User: How does a small helical binder hold on to a surface that puts charged side chains right beside a largely nonpolar loop? The target is a DUF4143 domain-containing protein from Hyphomicrobiales, possibly just one domain of it.

Target sequence: MSPEDLVRFFHQRRFPLTDEKYLQTRIEEVFTAEGIAFEREVRLSSKDIIDFIVDGDIGIEVKIKGGKRNIYDQVSRYCAHDRIKSVVLLTAVSMGFPPEIDGKSCYVASLGRGWL

Starting minibinder, 80 residues: MTPPEFLADPEYREELPEFIEELKRENPDIFGKYEEEARLIGIALDPSASDAEVLRAVIKLVHYLAVYDPDSPFVRRLLQ

Co-folded model of the target and the binder:
């Protein structure tokens, strides 16, 4: 599964937007039902825990809300880890993102697209 | 992300003041209001900062602009 496939996957589905932990649980259920290989709440270091890793090297971070700089700073830290080859930011925050950080491709999947 | 091309020039520090002023003109609300951006500008213009420190600071400033103003023609030129 490519990061582009994953973005399309998220855009075709409806996810609850009220609670980040519930959203993450729903994503875990959907990945399991679809047979997508993933790990959840993966510790990359003493300080860095990413919400999901798909196929062993595609990081996913979920953000319903938050400051744009803080979201960037967090994803940027994940991109520093050799285990991560690309990152998908799944977010409801209206923001831009650089297409690459530290050699890792970065993708934004908009939460709520499936409700349209 | 590819850093701005002038950063590969061994005399890149001579161009930084003008580049920083251009960043400020492109988004005065971001680069005039926030402590972190001011701190990064200070690092970028500090003659005692290492090349690695300056590079990280400049890249982060460009990334913050991309985050806040992705439709800026300046951002689009930098990210090509």
């Amino acid at each position: 599964m490519s990061p582009e496939d994953l973005v399309r996957f998220f855009h075709q589905r409806r996810f609850p937007l009220t609670d980040e932990k519930y959203l993450q649980t729903r994503i875990e259920e959907v990945f399991t039902a679809e047979g997508i290989a993933f790990e959840r709440e993966v510790r990359l270091s003493s300080k860095d825990i990413i919400d999901f890793i798909v196929d062993g090297d595609i990081g996913i971070e979920v953000k319903i809300k938050g400051g744009k700089r803080n979201i960037y700073d967090q994803v940027s830290r994940y991109c520093a880890h050799d285990r991560i080859k690309s990152v998908v930011l799944l977010t409801a925050v209206s923001m831009g993102f650089p297409p690459e950080i530290d050699g890792k491709s970065c993708y934004v999947a908009s939460l709520g697209r499936g409700w349209l | 992300m590819t850093p701005p091309e002038f950063l590969a020039d061994p005399e890149y520090r001579e161009e930084l003041p003008e580049f920083i002023e251009e960043l400020k003109r492109e988004n005065p609300d971001i680069f005039g209001k926030y402590e972190e951006e001011a701190r990064l500008i200070g690092i970028a213009l500090d003659p005692s900062a290492s090349d690695a420190e300056v590079l990280r600071a400049v890249i982060k400033l460009v990334h913050y602009l991309a985050v806040y103003d992705p439709d800026s023609p300046f951002v689009r030129r930098l990210l090509q």

Advisor: It has to cover nonpolar surface without stranding charges away from water. The target presents Lys68, Arg69, Tyr72 and Asp73 on a helix, beside a loop running from Met95 to Ile101. The binder lays helix 4 across both, with further contacts from helix 3, helix 5 and its loops. All structures and binding effects here are computed predictions, and experiments might show something different.

User: What does Y64E do in the binder's helix 4?

Advisor: It brings a large predicted loss. Tyr64 rests against the target's Arg69 and Tyr72 and hydrogen-bonds to Asp73, whereas the mutant has no reliable placement. Glutamate probably gives up the ring's packing while bringing a negative charge near that aspartate.

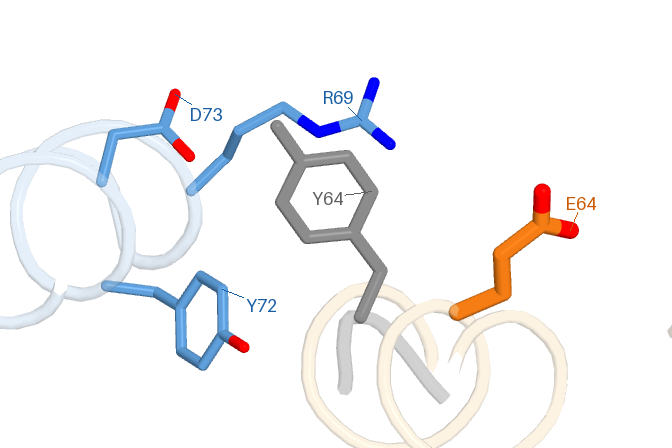
Y64E, with the old side chain in gray, the new one in orange, and target Arg69, Tyr72 and Asp73 in blue. The close-ups each come from a single predicted structure, whose polar contacts are dashed; the text goes by what most predictions agree on, which may be fewer bonds.

User: And V67S, a turn further along?

Advisor: The predicted loss is large. Val67 nestles among the target's Lys68, Tyr72, Met95 and Phe97, and its backbone hydrogen-bonds to that of Gly96. With serine the binding arrangement is uncertain; a small, polar side chain likely fills this nonpolar niche poorly.

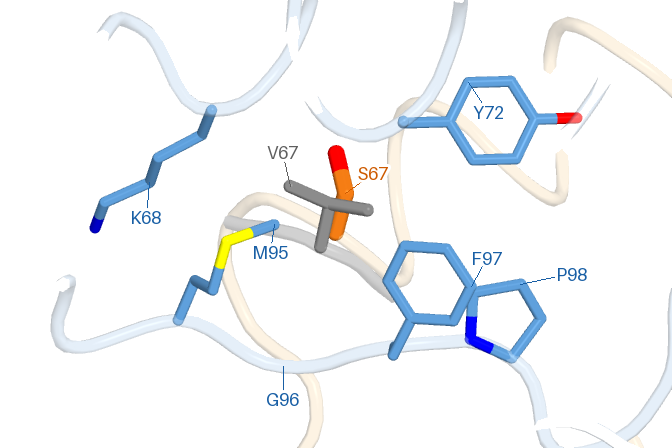
V67S overlaid on the earlier pose, with target Lys68, Tyr72, Met95 and Phe97.

User: What about H63L together with Y68W?

Advisor: The pair gives a large predicted loss. In helix 4, His63 hydrogen-bonds to target Tyr72 and touches Pro98, while binder Tyr68 lies against target Lys68 and Arg69. The mutant cannot be placed with confidence. Leucine cannot make histidine's hydrogen bond and tryptophan adds bulk, but this mutant does not separate those effects.

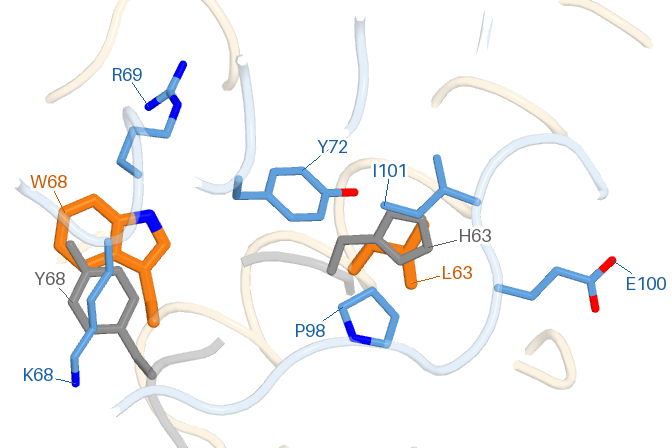
H63L and Y68W with target Lys68, Arg69, Tyr72 and Pro98.

User: How does V67L fare?

Advisor: Predicted binding is about unchanged, so valine stays. Leucine keeps the backbone bond to target Gly96 and the contacts with Lys68, Tyr72 and Phe97, trading Met95 for Arg69. The niche seems to accept a slightly larger hydrocarbon.

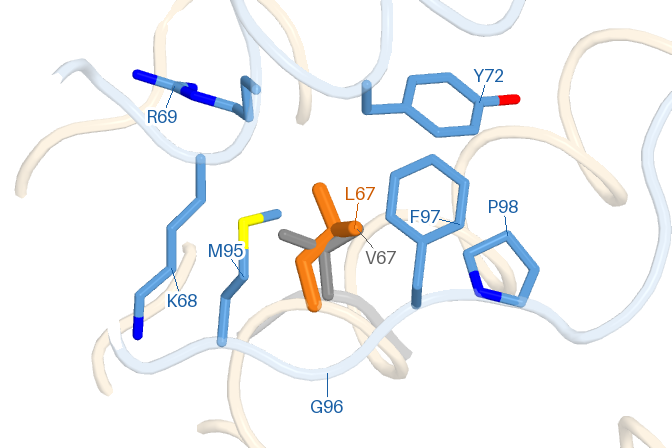
V67L among target Lys68, Arg69, Tyr72, Met95 and Phe97.

User: What happens with E37T in helix 3?

Advisor: A large predicted loss follows. Glu37 lies against target Arg69 and forms a salt bridge with it, and no dependable complex emerges with threonine. A short, neutral side chain presumably cannot replace that charge pairing.

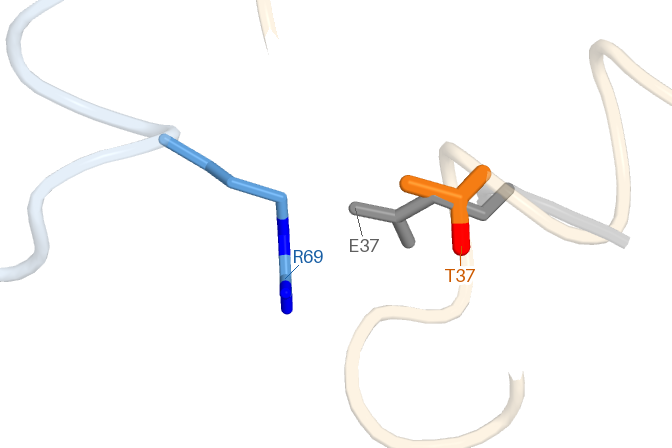
E37T overlaid on the earlier pose, beside target Arg69.

User: And E37D at the same position?

Advisor: This is a large predicted gain, and the mutant becomes the best design so far. Asp37 keeps the salt bridge to target Arg69, though it no longer packs against that residue. Being one methylene shorter, it may hold the charge in place with less flexibility, but the contacts alone do not explain so large an effect.

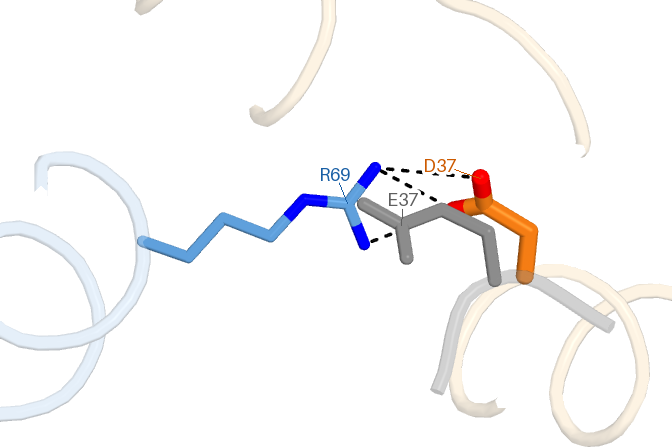
E37D beside target Arg69.

User: Building on that, what do E36W and D37W do?

Advisor: Together they cause a large predicted loss. In helix 3, Glu36 only grazes target Arg69, while Asp37 supplies the salt bridge. The mutant has no trustworthy pose. Removing the bridge is a plausible cause, as with E37T, although two bulky rings could also interfere.

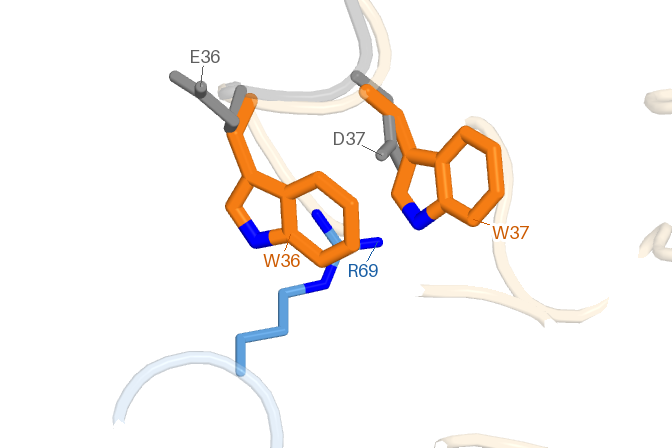
E36W and D37W overlaid on the earlier pose, near target Arg69.

User: What about L79I in helix 5?

Advisor: The prediction hardly moves, and Leu79 is retained. Both side chains rest on target Pro99, which suggests that this nonpolar contact tolerates either branching pattern.

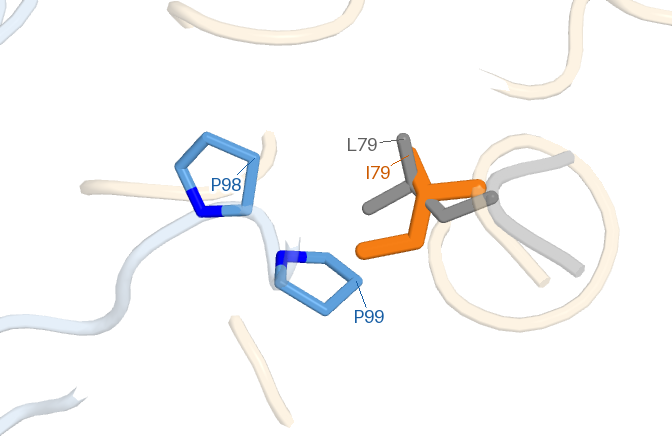
L79I with target Pro98 and Pro99.

User: How do Y34W and Y68R do together?

Advisor: They produce a large predicted loss. Tyr34, in a binder loop, leans on target Arg69, and binder Tyr68 meets target Lys68 and Arg69. Where the mutant would sit is unclear. Arginine may be repelled by those positive residues, or tryptophan may fit the loop badly.

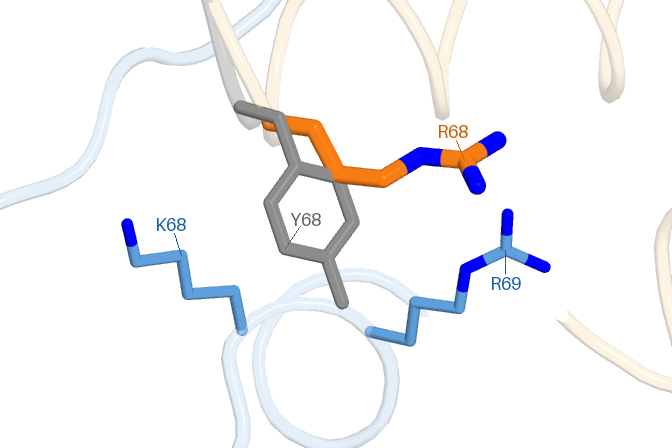
Y68R overlaid on the earlier pose, with target Lys68 and Arg69.

User: What does V67T do?

Advisor: It leads to a large predicted loss. Threonine has nearly valine's shape, yet yields no convincing complex. It swaps a methyl for a hydroxyl where valine meets target Tyr72, Met95 and Phe97, so the cost of burying a polar group is the likely explanation.

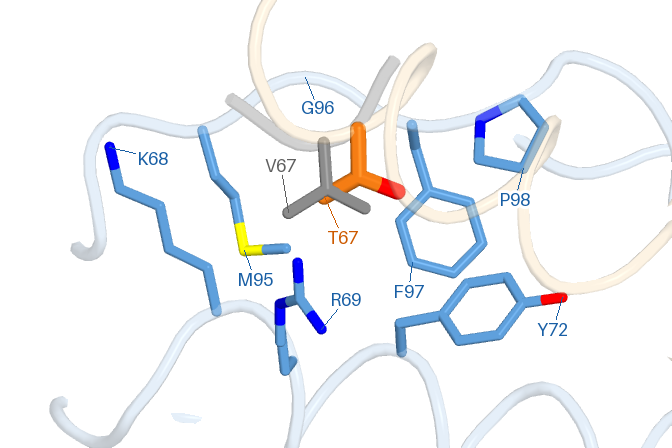
V67T overlaid on the earlier pose, with target Tyr72, Met95 and Phe97.

User: And K60L with L79V?

Advisor: The result is a large predicted loss. Lys60 in helix 4 lies along target Tyr72 and forms a salt bridge with Asp73, while binder Leu79 touches target Pro99. Neither new residue keeps a consistent target contact. Leucine lacks the charge and valine has less reach, so either could contribute.

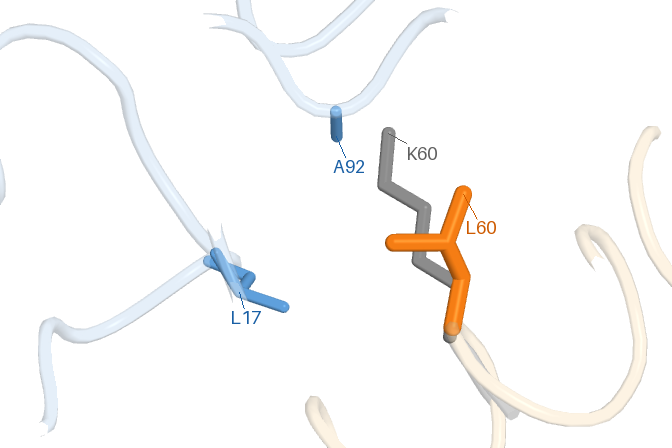
K60L with the old binder overlaid on the new pose, near target Leu17 and Ala92.

User: What comes of H63I plus Y64R?

Advisor: A large loss is predicted. The original helix 4 residues both touch target Tyr72, with His63 hydrogen-bonding to it and Tyr64 to target Asp73. The mutant finds no reliable position. Arginine could in principle pair with aspartate, but removing both rings probably costs too much packing and hydrogen bonding.

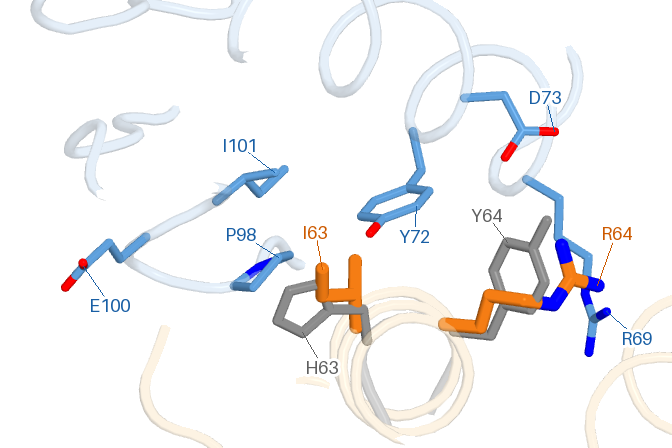
H63I and Y64R overlaid on the earlier pose, with target Arg69, Tyr72, Asp73 and Pro98.

User: How about V67N?

Advisor: Asparagine brings a large predicted loss. Valine's fit between the target's helix and loop gives way to an uncertain arrangement. As with serine and threonine, a polar group seems poorly suited to the space beside target Tyr72 and Met95.

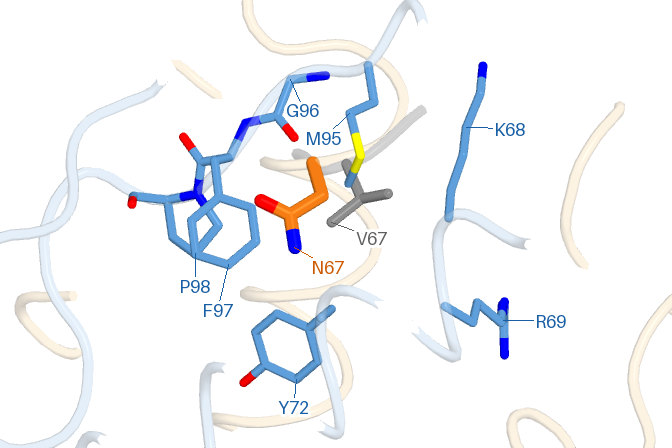
V67N overlaid on the earlier pose, with target Tyr72, Met95 and Phe97.

User: What does P3L do in helix 1?

Advisor: It gives a predicted gain and joins E37D in the best design so far. Neither proline nor leucine makes lasting contact with the target, so the interface offers no explanation. Leucine might favor the local helix.

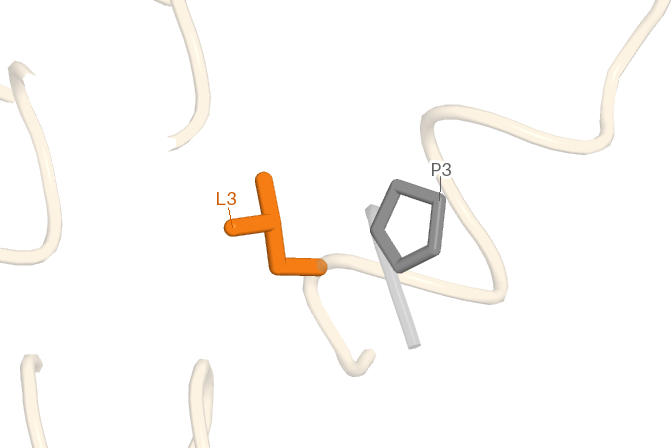
P3L, with no target residue close enough to be drawn.

User: And Y34A on that background?

Advisor: That mutant shows a large predicted loss. The binder's loop tyrosine lies against target Arg69, and with alanine the complex is poorly defined. A lone methyl may offer too little surface, or may let the loop change shape.

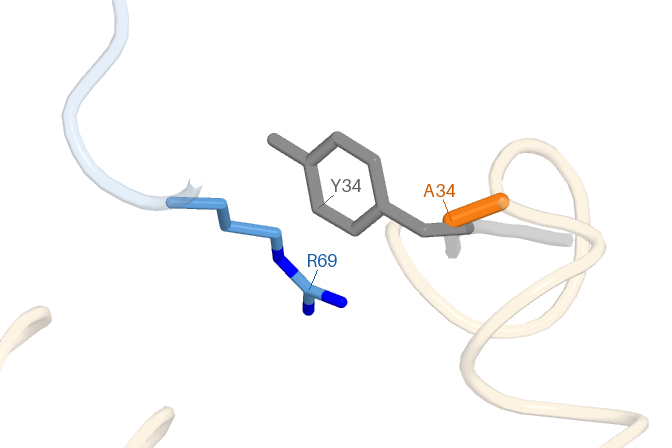
Y34A overlaid on the earlier pose, beside target Arg69.

User: What about Y34F with V67M?

Advisor: The combination is a large predicted loss. Phe34 still meets target Arg69. Met67 keeps the backbone bond to target Gly96 and extends its packing to Arg69, Gly96 and Phe97, but binder Tyr64 loses its hydrogen bond to target Asp73. The longer side chain may nudge helix 4 out of position, though the missing hydroxyl at position 34 could matter too.

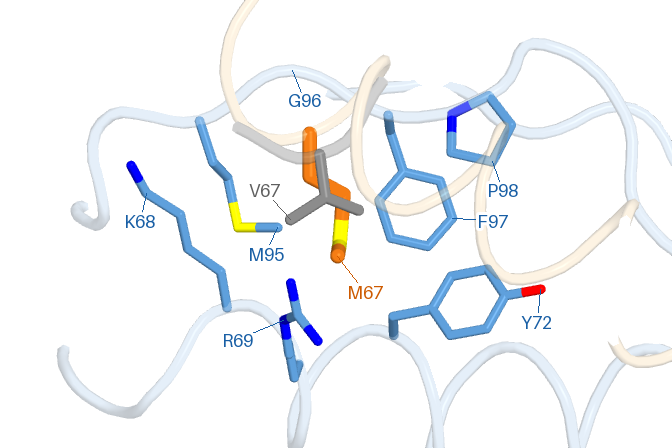
V67M among target Lys68, Arg69, Tyr72, Met95, Gly96 and Phe97.

User: How do P4A and Y68W fare together?

Advisor: They yield a predicted gain, and both enter the best design so far. Position 4, in helix 1, has no persistent target contact before or after. Trp68 exchanges tyrosine's packing against target Lys68 and Arg69 for a backbone hydrogen bond with Lys68. Meanwhile binder Val67 picks up packing against target Gly96 and Phe97, and binder Pro70 against target Met95.

Closer seating on the target loop may be the reason, but neither replacement can be credited alone. Since tryptophan is tolerated here, H63L looks the likelier cause of the earlier predicted loss with Y68W.

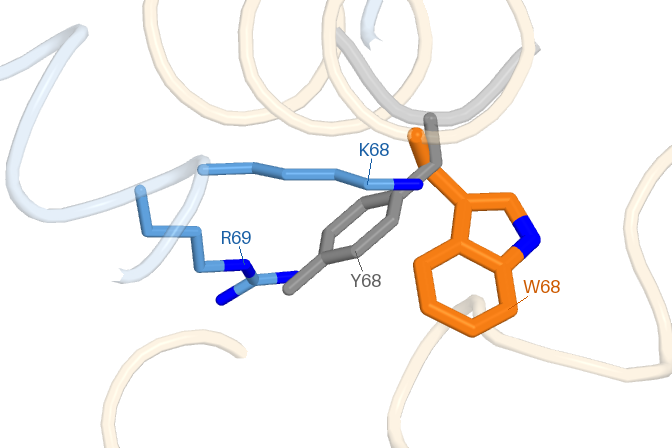
Y68W with target Lys68 and Arg69.

User: What happens with K60Q and A66F, both in helix 4?

Advisor: Predicted binding suffers a large loss. Gln60 only brushes target Tyr72 and Asp73, without lysine's salt bridge. Phe66 adds target Phe97 to alanine's contact with Pro98, but binder Pro70 leaves target Met95, and binder Leu79 leaves target Pro98 and Pro99. The ring may wedge the surfaces apart, the missing charge may loosen them, or both.

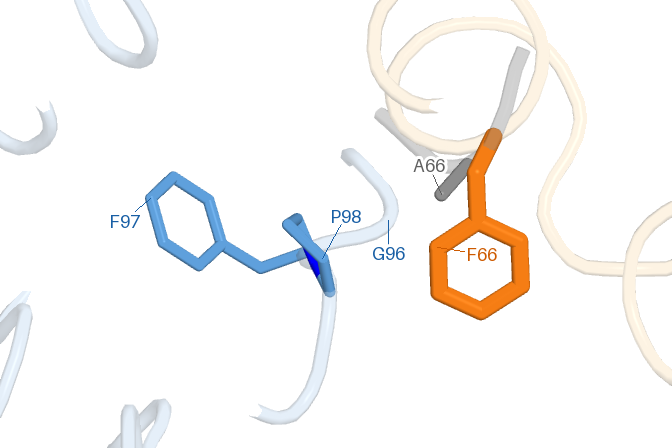
A66F with target Gly96, Phe97 and Pro98.

User: And E5A with Y34P?

Advisor: The prediction stays about level, so neither is carried forward. Position 5 in helix 1 makes no stable target contact either way, and Pro34 rests against target Arg69 as tyrosine does. An aromatic ring therefore seems dispensable in this background; proline may provide packing or a loop shape that alanine does not.

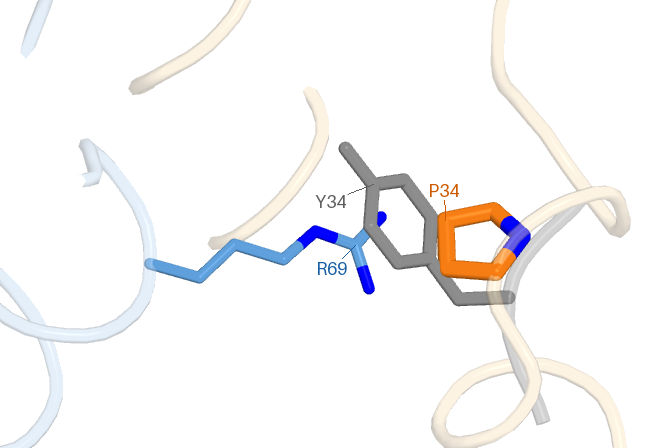
Y34P beside target Arg69.

User: Which design comes out best overall?

Advisor: The one carrying P3L, P4A, E37D and Y68W, which shows a large predicted gain over the start and a confidently modelled interface.

Its sequence: MTLAEFLADPEYREELPEFIEELKRENPDIFGKYEEDARLIGIALDPSASDAEVLRAVIKLVHYLAVWDPDSPFVRRLLQ

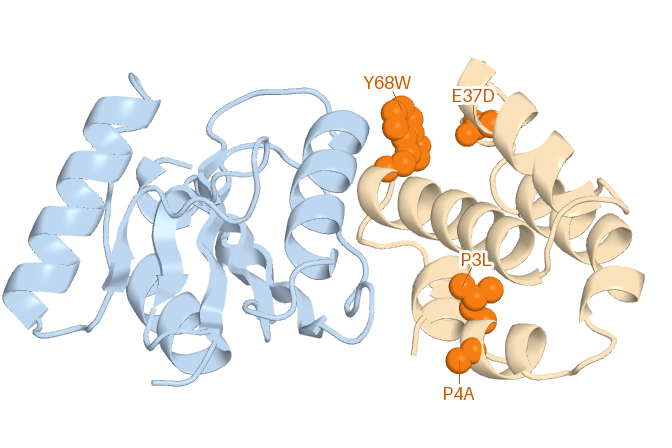
The whole final complex, with the target in pale blue, the binder in pale orange, and side chains that differ from the start as orange spheres.

User: What does this target want from a binder?

Advisor: The predictions favor a nonpolar center flanked by matched charges. At binder position 67, valine or leucine suits the niche by target Tyr72 and Phe97, with the backbone bonded to target Gly96. Target Arg69 calls for an acid at binder position 37, preferably aspartate, and for packing from position 34, where tyrosine or apparently proline serves.

Along helix 4, the predictions favor keeping Lys60, His63 and Tyr64, which surround target Tyr72 and offer polar partners to it and to Asp73, although only Tyr64 is replaced on its own. Leucine or isoleucine at binder position 79 covers target Pro99. The binder's Leu3 is also favored, as is Ala4 together with Trp68, for less certain reasons.

They argue against polar side chains at binder position 67, glutamate at 64, alanine at 34 and removal of the acid at 37. Extra bulk at the center also deserves caution: the double mutants containing Met67 or Phe66 add local contacts, give up others elsewhere, and show large predicted losses.